# Predicted effects of mutations in a two-helix minibinder against an NTF2 family protein

The target is a nuclear transport factor 2 family protein from the *Streptomyces griseus* group.

Target sequence: MDPEVAPDTEPAPSLAELAARLVALTARVTELEDELAVRRLIASYGPAVDSGDAAAAGALWTQDAVYDMDVGVLHGSAGISNMVLGTTHQEIIGGGSAHNIGPALIEVEGGRATAVTYSQIFRGDGDSGFYVWRIAANRWELVRNESGWRIAGRLTRLLDGREEAREILGGAVR

Starting binder sequence: MTREEKIYEILDELSDVERDLLGWKERADRASGPNGATPAEYAHFRALMDRVAALREASNKLLQ

Backbone model:
């Protein structure tokens, strides 16, 4: 008579356990979906402004968004659209430009996200070449609403040796 | 189908979606440049988002 080998089976999960698994998996899938959507939203800024599509550019932002730059502040979707239509921006894209956004370090929590990126603006030099005009650190604030993810805030500071831009970058890795 | 059987079906679908989204994240992490997806790849991503919305709705109805 031999001790029976213990069965290697687990009892079937209860309905409560199955419901908990469904909630947990739904949350993981939602978080992945949100991270990918936020990544695409951030990546869309350059193409929108470089194509000169003021409506598309403005639509990336919330109505009350704040874009805080070294050179000034833009307010809301309307502020972004007006910047794209403005003479300064039109001259920049007319001479050739790329607003490049580097890879995003993203944190999502519910219907909100924060992100940190490098960015560069490349401009044509008038002779088939290009140069790096600006290099910056960016902190993004993003929110999900009924229409999807939108940019609620962007803080951009030039990486020109001043500490503020370096603090933006350091915050992402801490 | 019983409620339990419906939950298992949604769990299977969500697991498949999670695997595909993780693949998308890995590709995005390796991409250089601001937008690495082709139009065909983006269509696949949009389809996954539609599946997530449908599965979320089905899950909510089952857990009311």
């Amino acid at each position: 008579m031999d001790p029976e080998v213990a069965p290697d089976t687990e009892p079937a999960p209860s309905l409560a356990e199955l419901a908990a698994r469904l909630v947990a998996l739904t949350a993981r899938v939602t978080e992945l979906e949100d991270e990918l959507a936020v990544r695409r939203l951030i990546a869309s800024y350059g193409p929108a402004v470089d194509s000169g599509d003021a409506a598309a550019a403005g639509a990336l932002w919330t109505q009350d968004a704040v874009y805080d730059m070294d050179v000034g502040v833009l307010h809301g979707s309307a502020g972004i659209s007006n910047m794209v239509l403005g003479t300064t921006h039109q001259e920049i894209i007319g001479g050739g430009s790329a607003h490049n956004i580097g890879p995003a370090l993203i944190e999502v929590e519910g219907g909100r996200a924060t992100a940190v990126t490098y960015s560069q603006i490349f401009r044509g030099d008038g002779d088939s070449g290009f140069y790096v005009w600006r290099i910056a650190a960016n902190r993004w604030e993003l929110v999900r609403n009924e229409s999807g993810w939108r940019i609620a805030g962007r803080l951009t500071r030039l990486l020109d040796g001043r500490e503020e831009a370096r603090e933006i970058l350091g915050g992402a890795v801490r | 189908m019983t409620r339990e059987e419906k939950i298992y079906e949604i769990l299977d679908e969500l697991s498949d979606v999670e695997r595909d989204l993780l693949g998308w994240k890995e590709r995005a992490d390796r991409a250089s440049g601001p937008n690495g997806a082709t139009p065909a790849e983006y269509a696949h991503f949009r389809a996954l988002m539609d599946r997530v919305a449908a599965l979320r709705e089905a899950s909510n109805k089952l857990l009311q």

All structures and binding effects described here were computed; none was measured.

## E18D

The first mutation shortened an acidic side chain in the binder's helix 1, with the starting design serving as the reference. Glu18 formed a salt bridge with the target's Arg28 and also lay against the target's Val29. As a variant of the reference, E18D was predicted to be a weaker binder of the target, and the reference was retained. Asp18 kept the salt bridge to Arg28 in the model but lost the contact with Val29. Farther up the helix, the binder's Arg3 and Glu4 both lost their contacts with the target's Leu15. Aspartate carries the same charge on a shorter side chain, so the likely reason is reduced reach rather than lost charge.

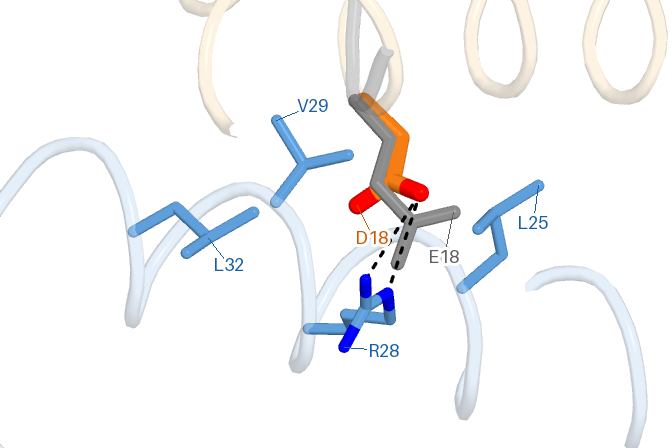
Close-up of E18D, with the old side chain in gray, the new one in orange and the target's Leu25, Arg28, Val29 and Leu32 in blue. Here and below, any dashes link polar atoms that lie close in one sampled model; the text counts only contacts that most of the models share.

## Y8R

Tyr8, near the start of helix 1, rested on the target's Leu18. The mutation replaced this aromatic residue with a long, positively charged one. After Y8R, the predicted affinity for the target was about the same, and the reference did not change. Arg8 still contacted Leu18. Elsewhere, the binder's Glu18 gained a contact with the target's Leu25, while Arg3 and Glu4 lost theirs with Leu15. The hydrocarbon part of arginine can cover a leucine much as a tyrosine ring does, which may be why the exchange was tolerated.

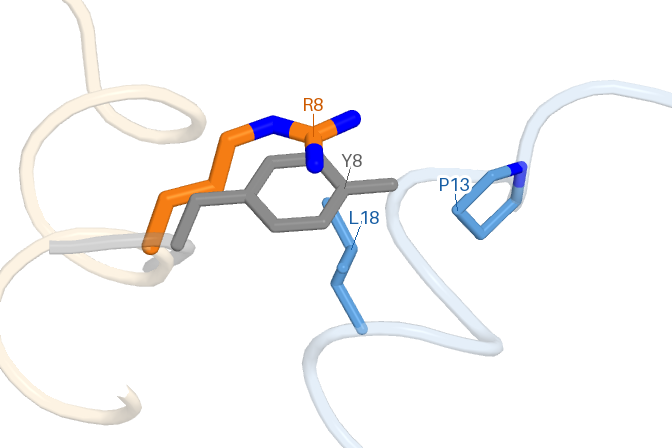
Close-up of Y8R, shown with the target's Pro13 and Leu18.

## F45L

Phe45 sat in helix 2 and packed against the target's Leu36. The mutation exchanged the aromatic ring for a smaller, branched apolar side chain. Applied to the reference, F45L was predicted to be essentially binding-neutral, so the starting design remained the reference. Leu45 made only marginal contact with Leu36. The binder's Asp29 also came near the target's Glu35, placing two negative charges close together. Neither change looks helpful, and the contacts do not show what compensated for them.

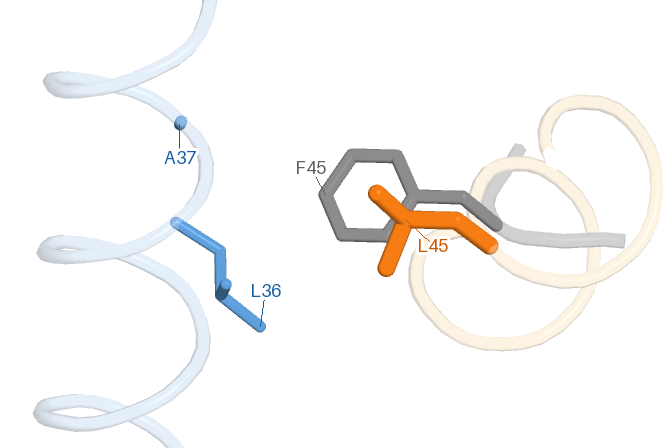
Close-up of F45L, shown with the target's Leu36 and Ala37.

## S15L

Ser15, in the middle of helix 1, came only marginally close to the target's Leu25. The mutation put a larger, apolar side chain in its place. Mutant: S15L; predicted classification: affinity-neutral. The reference was kept. Leu15 of the binder made a fuller contact with Leu25, an apolar pairing that would ordinarily be expected to help. The modelled contacts do not explain why it brought no predicted gain.

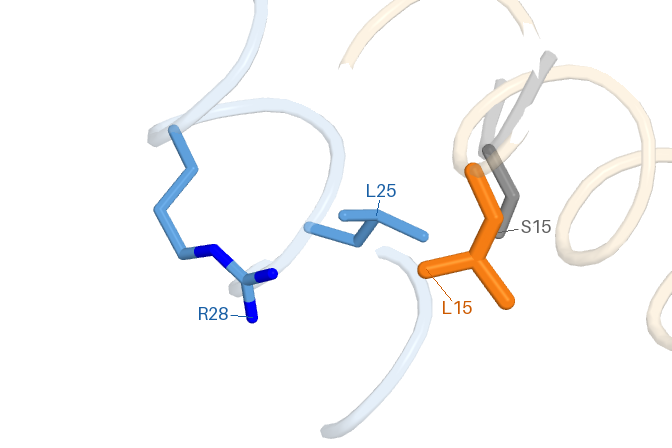
Close-up of S15L, shown with the target's Leu25 and Arg28.

## V52L

Val52, in helix 2, packed against the target's Val29 and Glu33. The mutation lengthened the side chain slightly while keeping it apolar. Per the model, binding after V52L, relative to the reference, moved neither up nor down to any clear degree, and the reference stood. Leu52 touched the same two target residues. Around it, the binder's Leu21 gained a contact with Glu33, Lys25 with Leu32 and Arg56 with Thr26, whereas Leu14 lost Val29 and Trp24 lost Leu36. The similar character of the two side chains probably accounts for the small effect, with contacts gained in some places and lost in others.

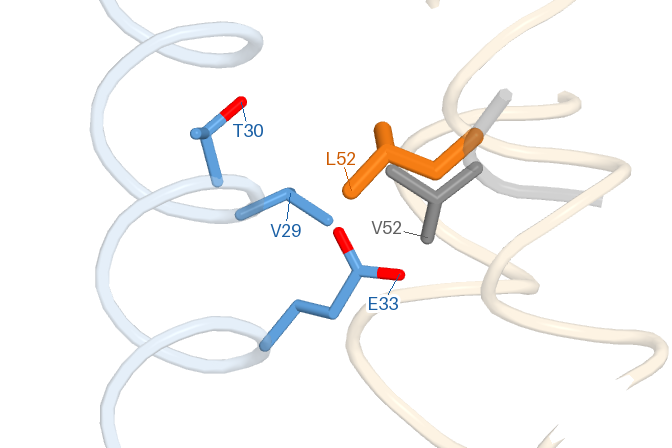
Close-up of V52L, shown with the target's Val29, Thr30 and Glu33.

## E18L

This mutant returned to position 18, where the reference still carried Glu18, bridged to the target's Arg28 and packed on Val29. Here the acid was replaced by an apolar side chain of comparable size. The predicted binding outcome for E18L, with the reference as the point of comparison, was a loss, and the mutation was not carried forward. The model did not settle on a dependable placement for this mutant, so its new contacts cannot be described. Leucine cannot form a salt bridge, and leaving Arg28 without its acidic partner is the probable cause.

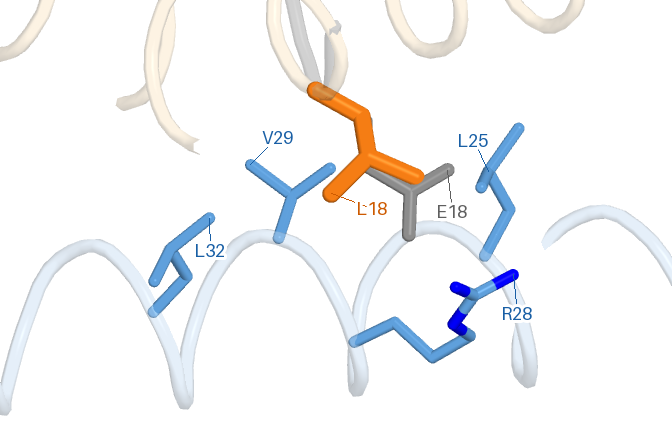
Close-up of E18L, shown with the target's Leu25, Arg28, Val29 and Leu32.

## Y8R/N35G/R56K

Three mutations were combined. Tyr8 packed on the target's Leu18. Asn35, in the loop between the helices, had no lasting contact with the target. Arg56, in helix 2, formed a hydrogen bond to the target's Thr30 and a salt bridge with Glu33. As a variant of the reference, Y8R/N35G/R56K was predicted to be a stronger binder of the target, and it became the new reference.

Lys56 preserved both polar interactions and also packed against Thr30. Arg8 contacted Pro13 as well as Leu18, while Gly35 remained clear of the target. The binder's Glu18 gained a contact with Leu25, and Asp29 moved near the like-charged Glu35. Y8R alone had been neutral, so the gain probably depended on N35G, R56K or the combination; these models cannot separate them.

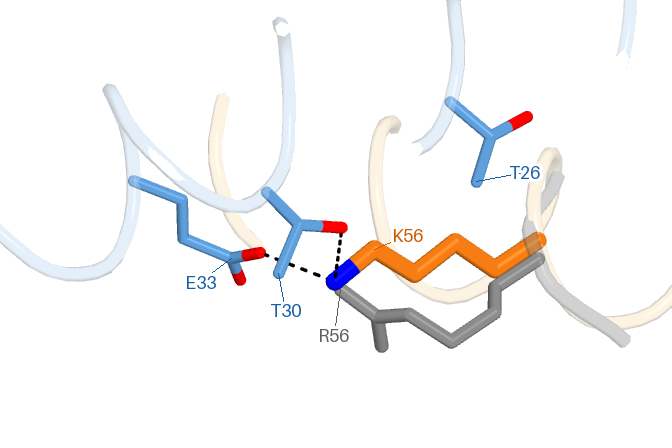
Close-up of R56K, shown with the target's Thr26, Thr30 and Glu33.

## L11F/L14R/L22A

Three leucines in helix 1 were replaced together. Leu11 packed on the target's Arg21, Leu22 and Leu25; Leu14 on Leu25 and Val29; and Leu22 of the binder on Leu32. After L11F/L14R/L22A, the predicted affinity for the target was far lower, and the reference was unchanged. No reliable placement emerged for the mutant, so none of its contacts can be reported. L14R put a charge where the reference met apolar side chains, and L22A removed apolar bulk. Either could have contributed, but the share of each mutation, L11F included, is unknown.

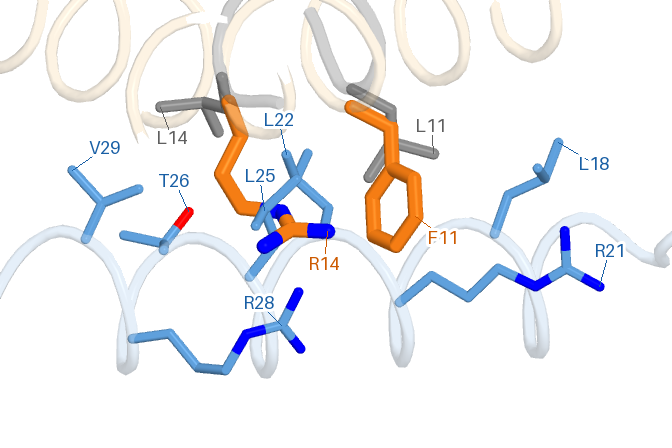
Close-up of L11F and L14R, with the mutant laid onto the earlier design's pose and the target's Leu18, Arg21, Leu22, Leu25, Thr26, Arg28 and Val29 shown.

## F45L in the Y8R/N35G/R56K background

F45L was tested again, now on the updated reference, where Phe45 still packed on the target's Leu36. Applied to this reference, F45L was predicted to favor binding, and it was carried forward. As before, Leu45 only grazed Leu36. The binder's Glu18 gained a contact with Val29, and Lys56 exchanged its packing on Thr30 for packing on Thr26. The same mutation had been neutral in the starting design, so its value appears to depend on the surrounding sequence. The local contacts do not explain the gain.

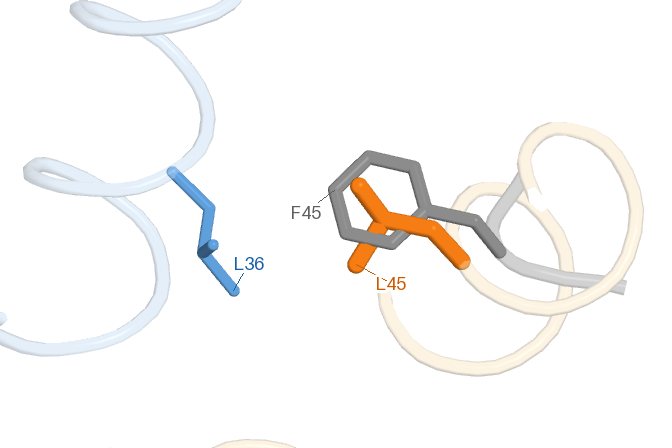
Close-up of F45L in the updated reference, shown with the target's Leu36.

## R3W

Arg3, close to the beginning of helix 1, packed on the target's Leu15. The mutation replaced its flexible, charged side chain with a large aromatic one. Mutant: R3W; predicted classification: affinity-reducing. The reference was retained. Trp3 still packed on Leu15, and no other contact changed notably. The loss therefore cannot be traced to a missing contact. The mutation also removed a positive charge, but the model does not show whether that mattered.

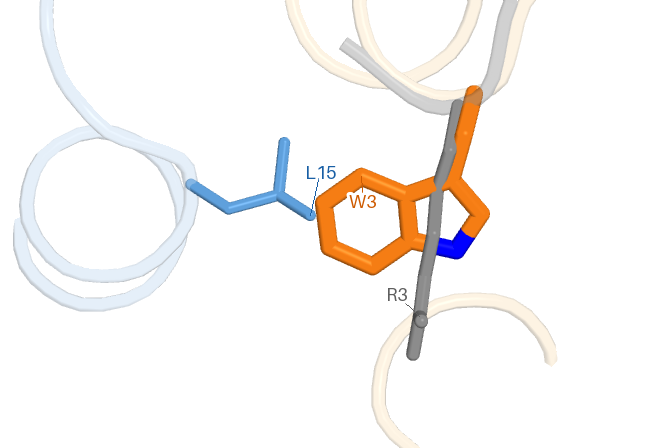
Close-up of R3W, shown with the target's Leu15.

## H44E

His44, in helix 2, had no steady contact with the target. The mutation introduced a negative charge at this position. Per the model, binding after H44E, relative to the reference, moved upward, and the mutant became the new reference. Glu44 did not touch the target either, although contacts shifted elsewhere. The binder's Lys25 left Glu35 for Leu36 and came near the like-charged Arg39, and Met49 gained a contact with Leu36. Glu18 lost Leu25, and Ala28 lost Arg39. One tentative explanation is long-range attraction between Glu44 and basic target residues such as Arg40, which the binder's nearby Tyr42 contacted.

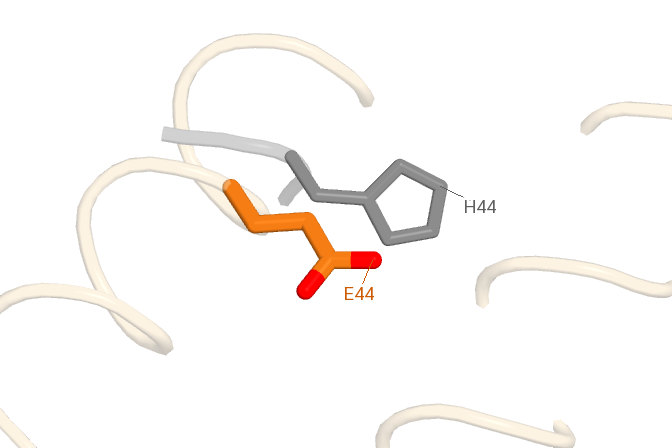
Close-up of H44E, with no target residue close enough to be drawn.

## V52D

Val52 still packed on the target's Val29 and Glu33. This time the position received a short acidic side chain. The predicted binding outcome for V52D, with the reference as the point of comparison, was a loss, and Val52 was kept. Asp52 touched the same two residues, but its negative charge now lay close to that of Glu33. The binder's Arg46 also came near the target's Arg40, a second pairing of like charges. Repulsion from Glu33 is the likely reason, given that the apolar V52L had been neutral in the starting design.

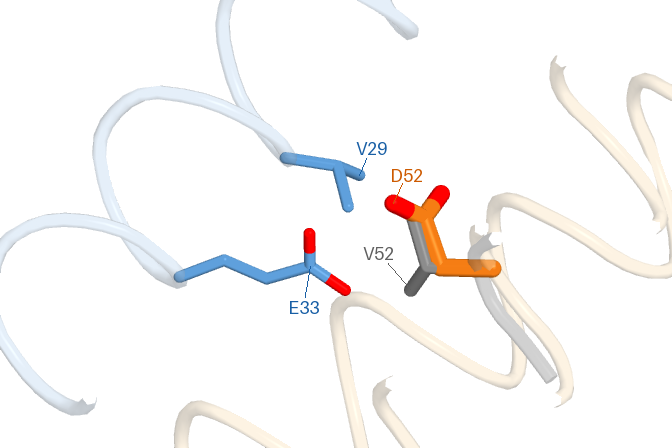
Close-up of V52D, shown with the target's Val29 and Glu33.

## L45F

This mutation restored the original phenylalanine at position 45. In the current reference, Leu45 packed on the target's Leu36. As a variant of the reference, L45F was predicted to be a far weaker binder of the target, so Leu45 stayed. Phe45 also packed on Leu36, and Lys56 gained a contact with Thr30. However, the binder's Met49 lost its contacts with both Leu36 and Ala37. The bulkier ring may have disturbed the packing of Met49, a cost that could matter more in this background than in the starting design.

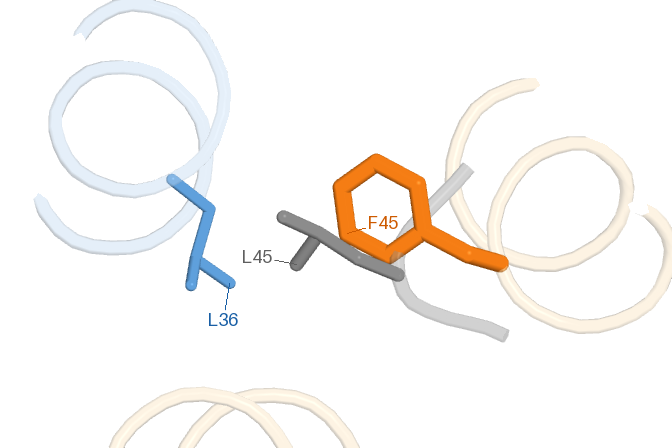
Close-up of L45F, shown with the target's Leu36.

## L21A

Leu21, in helix 1, packed on the target's Leu32 and Leu36. The mutation cut this side chain back to a single methyl group. After L21A, the predicted affinity for the target was far lower, and the reference was unchanged. Ala21 retained only the contact with Leu32. Other contacts also disappeared: Arg3 with Leu15, Met49 with Ala37 and Lys56 with Thr26. The smaller side chain probably left too little apolar surface to cover the target's two leucines.

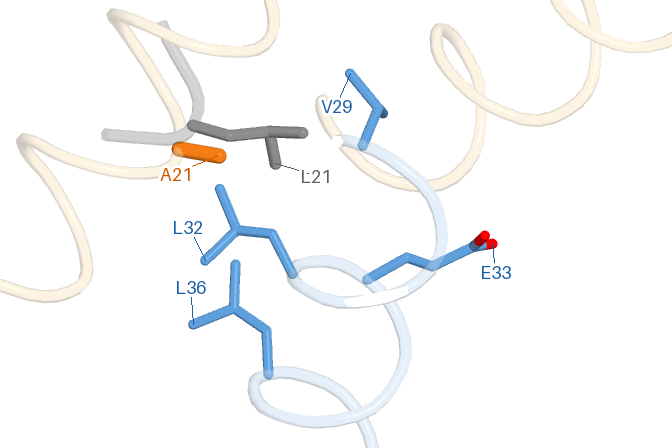
Close-up of L21A, shown with the target's Val29, Leu32, Glu33 and Leu36.

## L14M

Leu14, in helix 1, packed on the target's Leu25, Thr26 and Val29. The mutation substituted another apolar side chain, longer and unbranched. Applied to the reference, L14M was predicted to be close to binding-neutral, and Leu14 was kept. Met14 held all three contacts, while the binder's Glu4 lost Leu15 and Leu11 lost Leu25. The similar size and polarity of the two residues probably explain the tolerance.

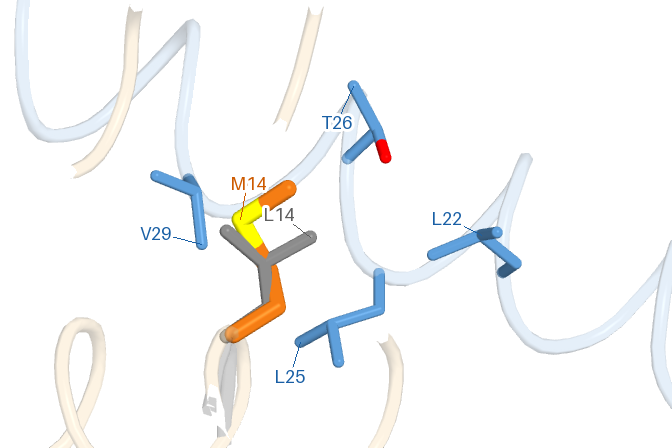
Close-up of L14M, shown with the target's Leu22, Leu25, Thr26 and Val29.

## I7A/L14F/A28P

Three helix 1 positions were changed together. Ile7 packed on the target's Leu18 and Leu22, Leu14 on Leu25, Thr26 and Val29, and Ala28 came only marginally near Arg39. Mutant: I7A/L14F/A28P; predicted classification: affinity-reducing. The reference was retained.

Ala7 kept Leu18 but lost Leu22, Phe14 held all three of its contacts, and Pro28 had no steady contact. The binder's Glu18 gained Leu25, whereas Leu11 lost Leu25 and Ser59 lost Leu22. Lys25 also moved away from the like-charged Arg39. Lost apolar surface at position 7 and a helix-disfavoring proline at position 28 are both plausible causes, but the effects were not separated.

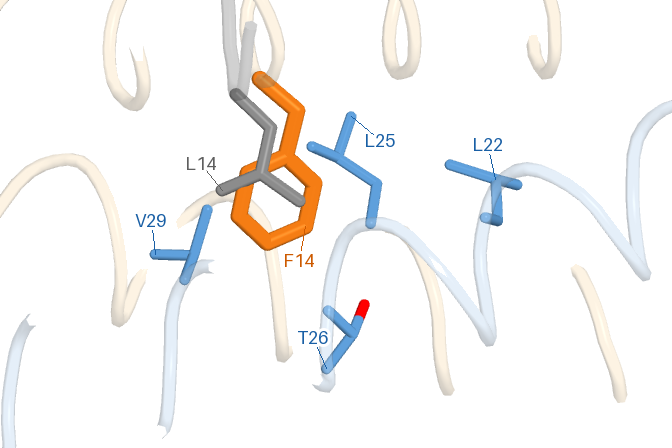
Close-up of L14F, shown with the target's Leu22, Leu25, Thr26 and Val29.

## Final design

The best design overall was the reference that emerged from H44E. It differs from the start by Y8R/N35G/H44E/F45L/R56K and was predicted to be a far stronger binder than the starting design.

Final binder sequence: MTREEKIREILDELSDVERDLLGWKERADRASGPGGATPAEYAELRALMDRVAALKEASNKLLQ

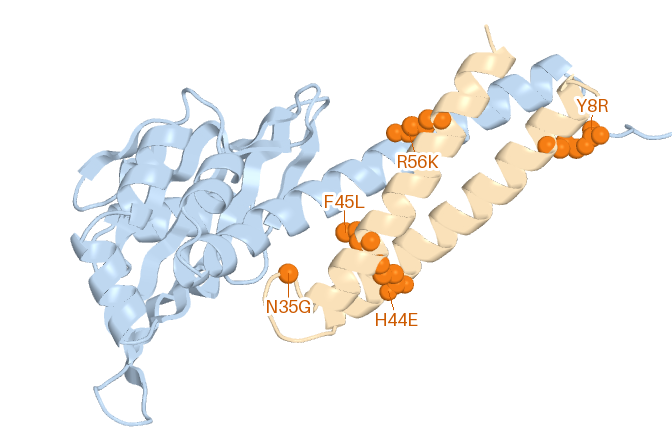
The whole final complex, with the target in pale blue, the binder in pale orange and the side chains that differ from the start as orange spheres.

## What this target wants from a binder

The predictions favor an apolar stripe along helix 1, formed by Ile7, Ile10, Leu11, Leu14, Leu21 and Leu22 and facing the target's Leu18, Leu22, Leu25, Val29, Leu32 and Leu36. The clearest evidence is at position 21, where alanine alone was costly. Position 14 accepted methionine; arginine and phenylalanine there were tested only within unfavorable combinations, so their own effects remain open.

Position 18 favors glutamate, which combines a charge for the target's Arg28 with enough length to reach Val29. Neither aspartate nor leucine replaced it without a predicted loss. Position 52 favors a medium-sized apolar residue, valine or leucine, and an acid beside the target's Glu33 should be avoided. Position 56 suits a basic residue: both arginine and lysine paired with Glu33 and hydrogen-bonded to Thr30, though any advantage of lysine was not isolated.

Other preferences are less certain. Leucine was favored over phenylalanine at position 45 in the later backgrounds, but not in the starting design. Glutamate was favored over histidine at position 44 without touching the target. Position 8 tolerated tyrosine or arginine, position 15 tolerated serine or leucine, and position 3 favored arginine over tryptophan. Overall, the predictions favor keeping the leucine-facing stripe well filled, matching charges to the target's Arg28 and Glu33, and retesting mutations when the background changes.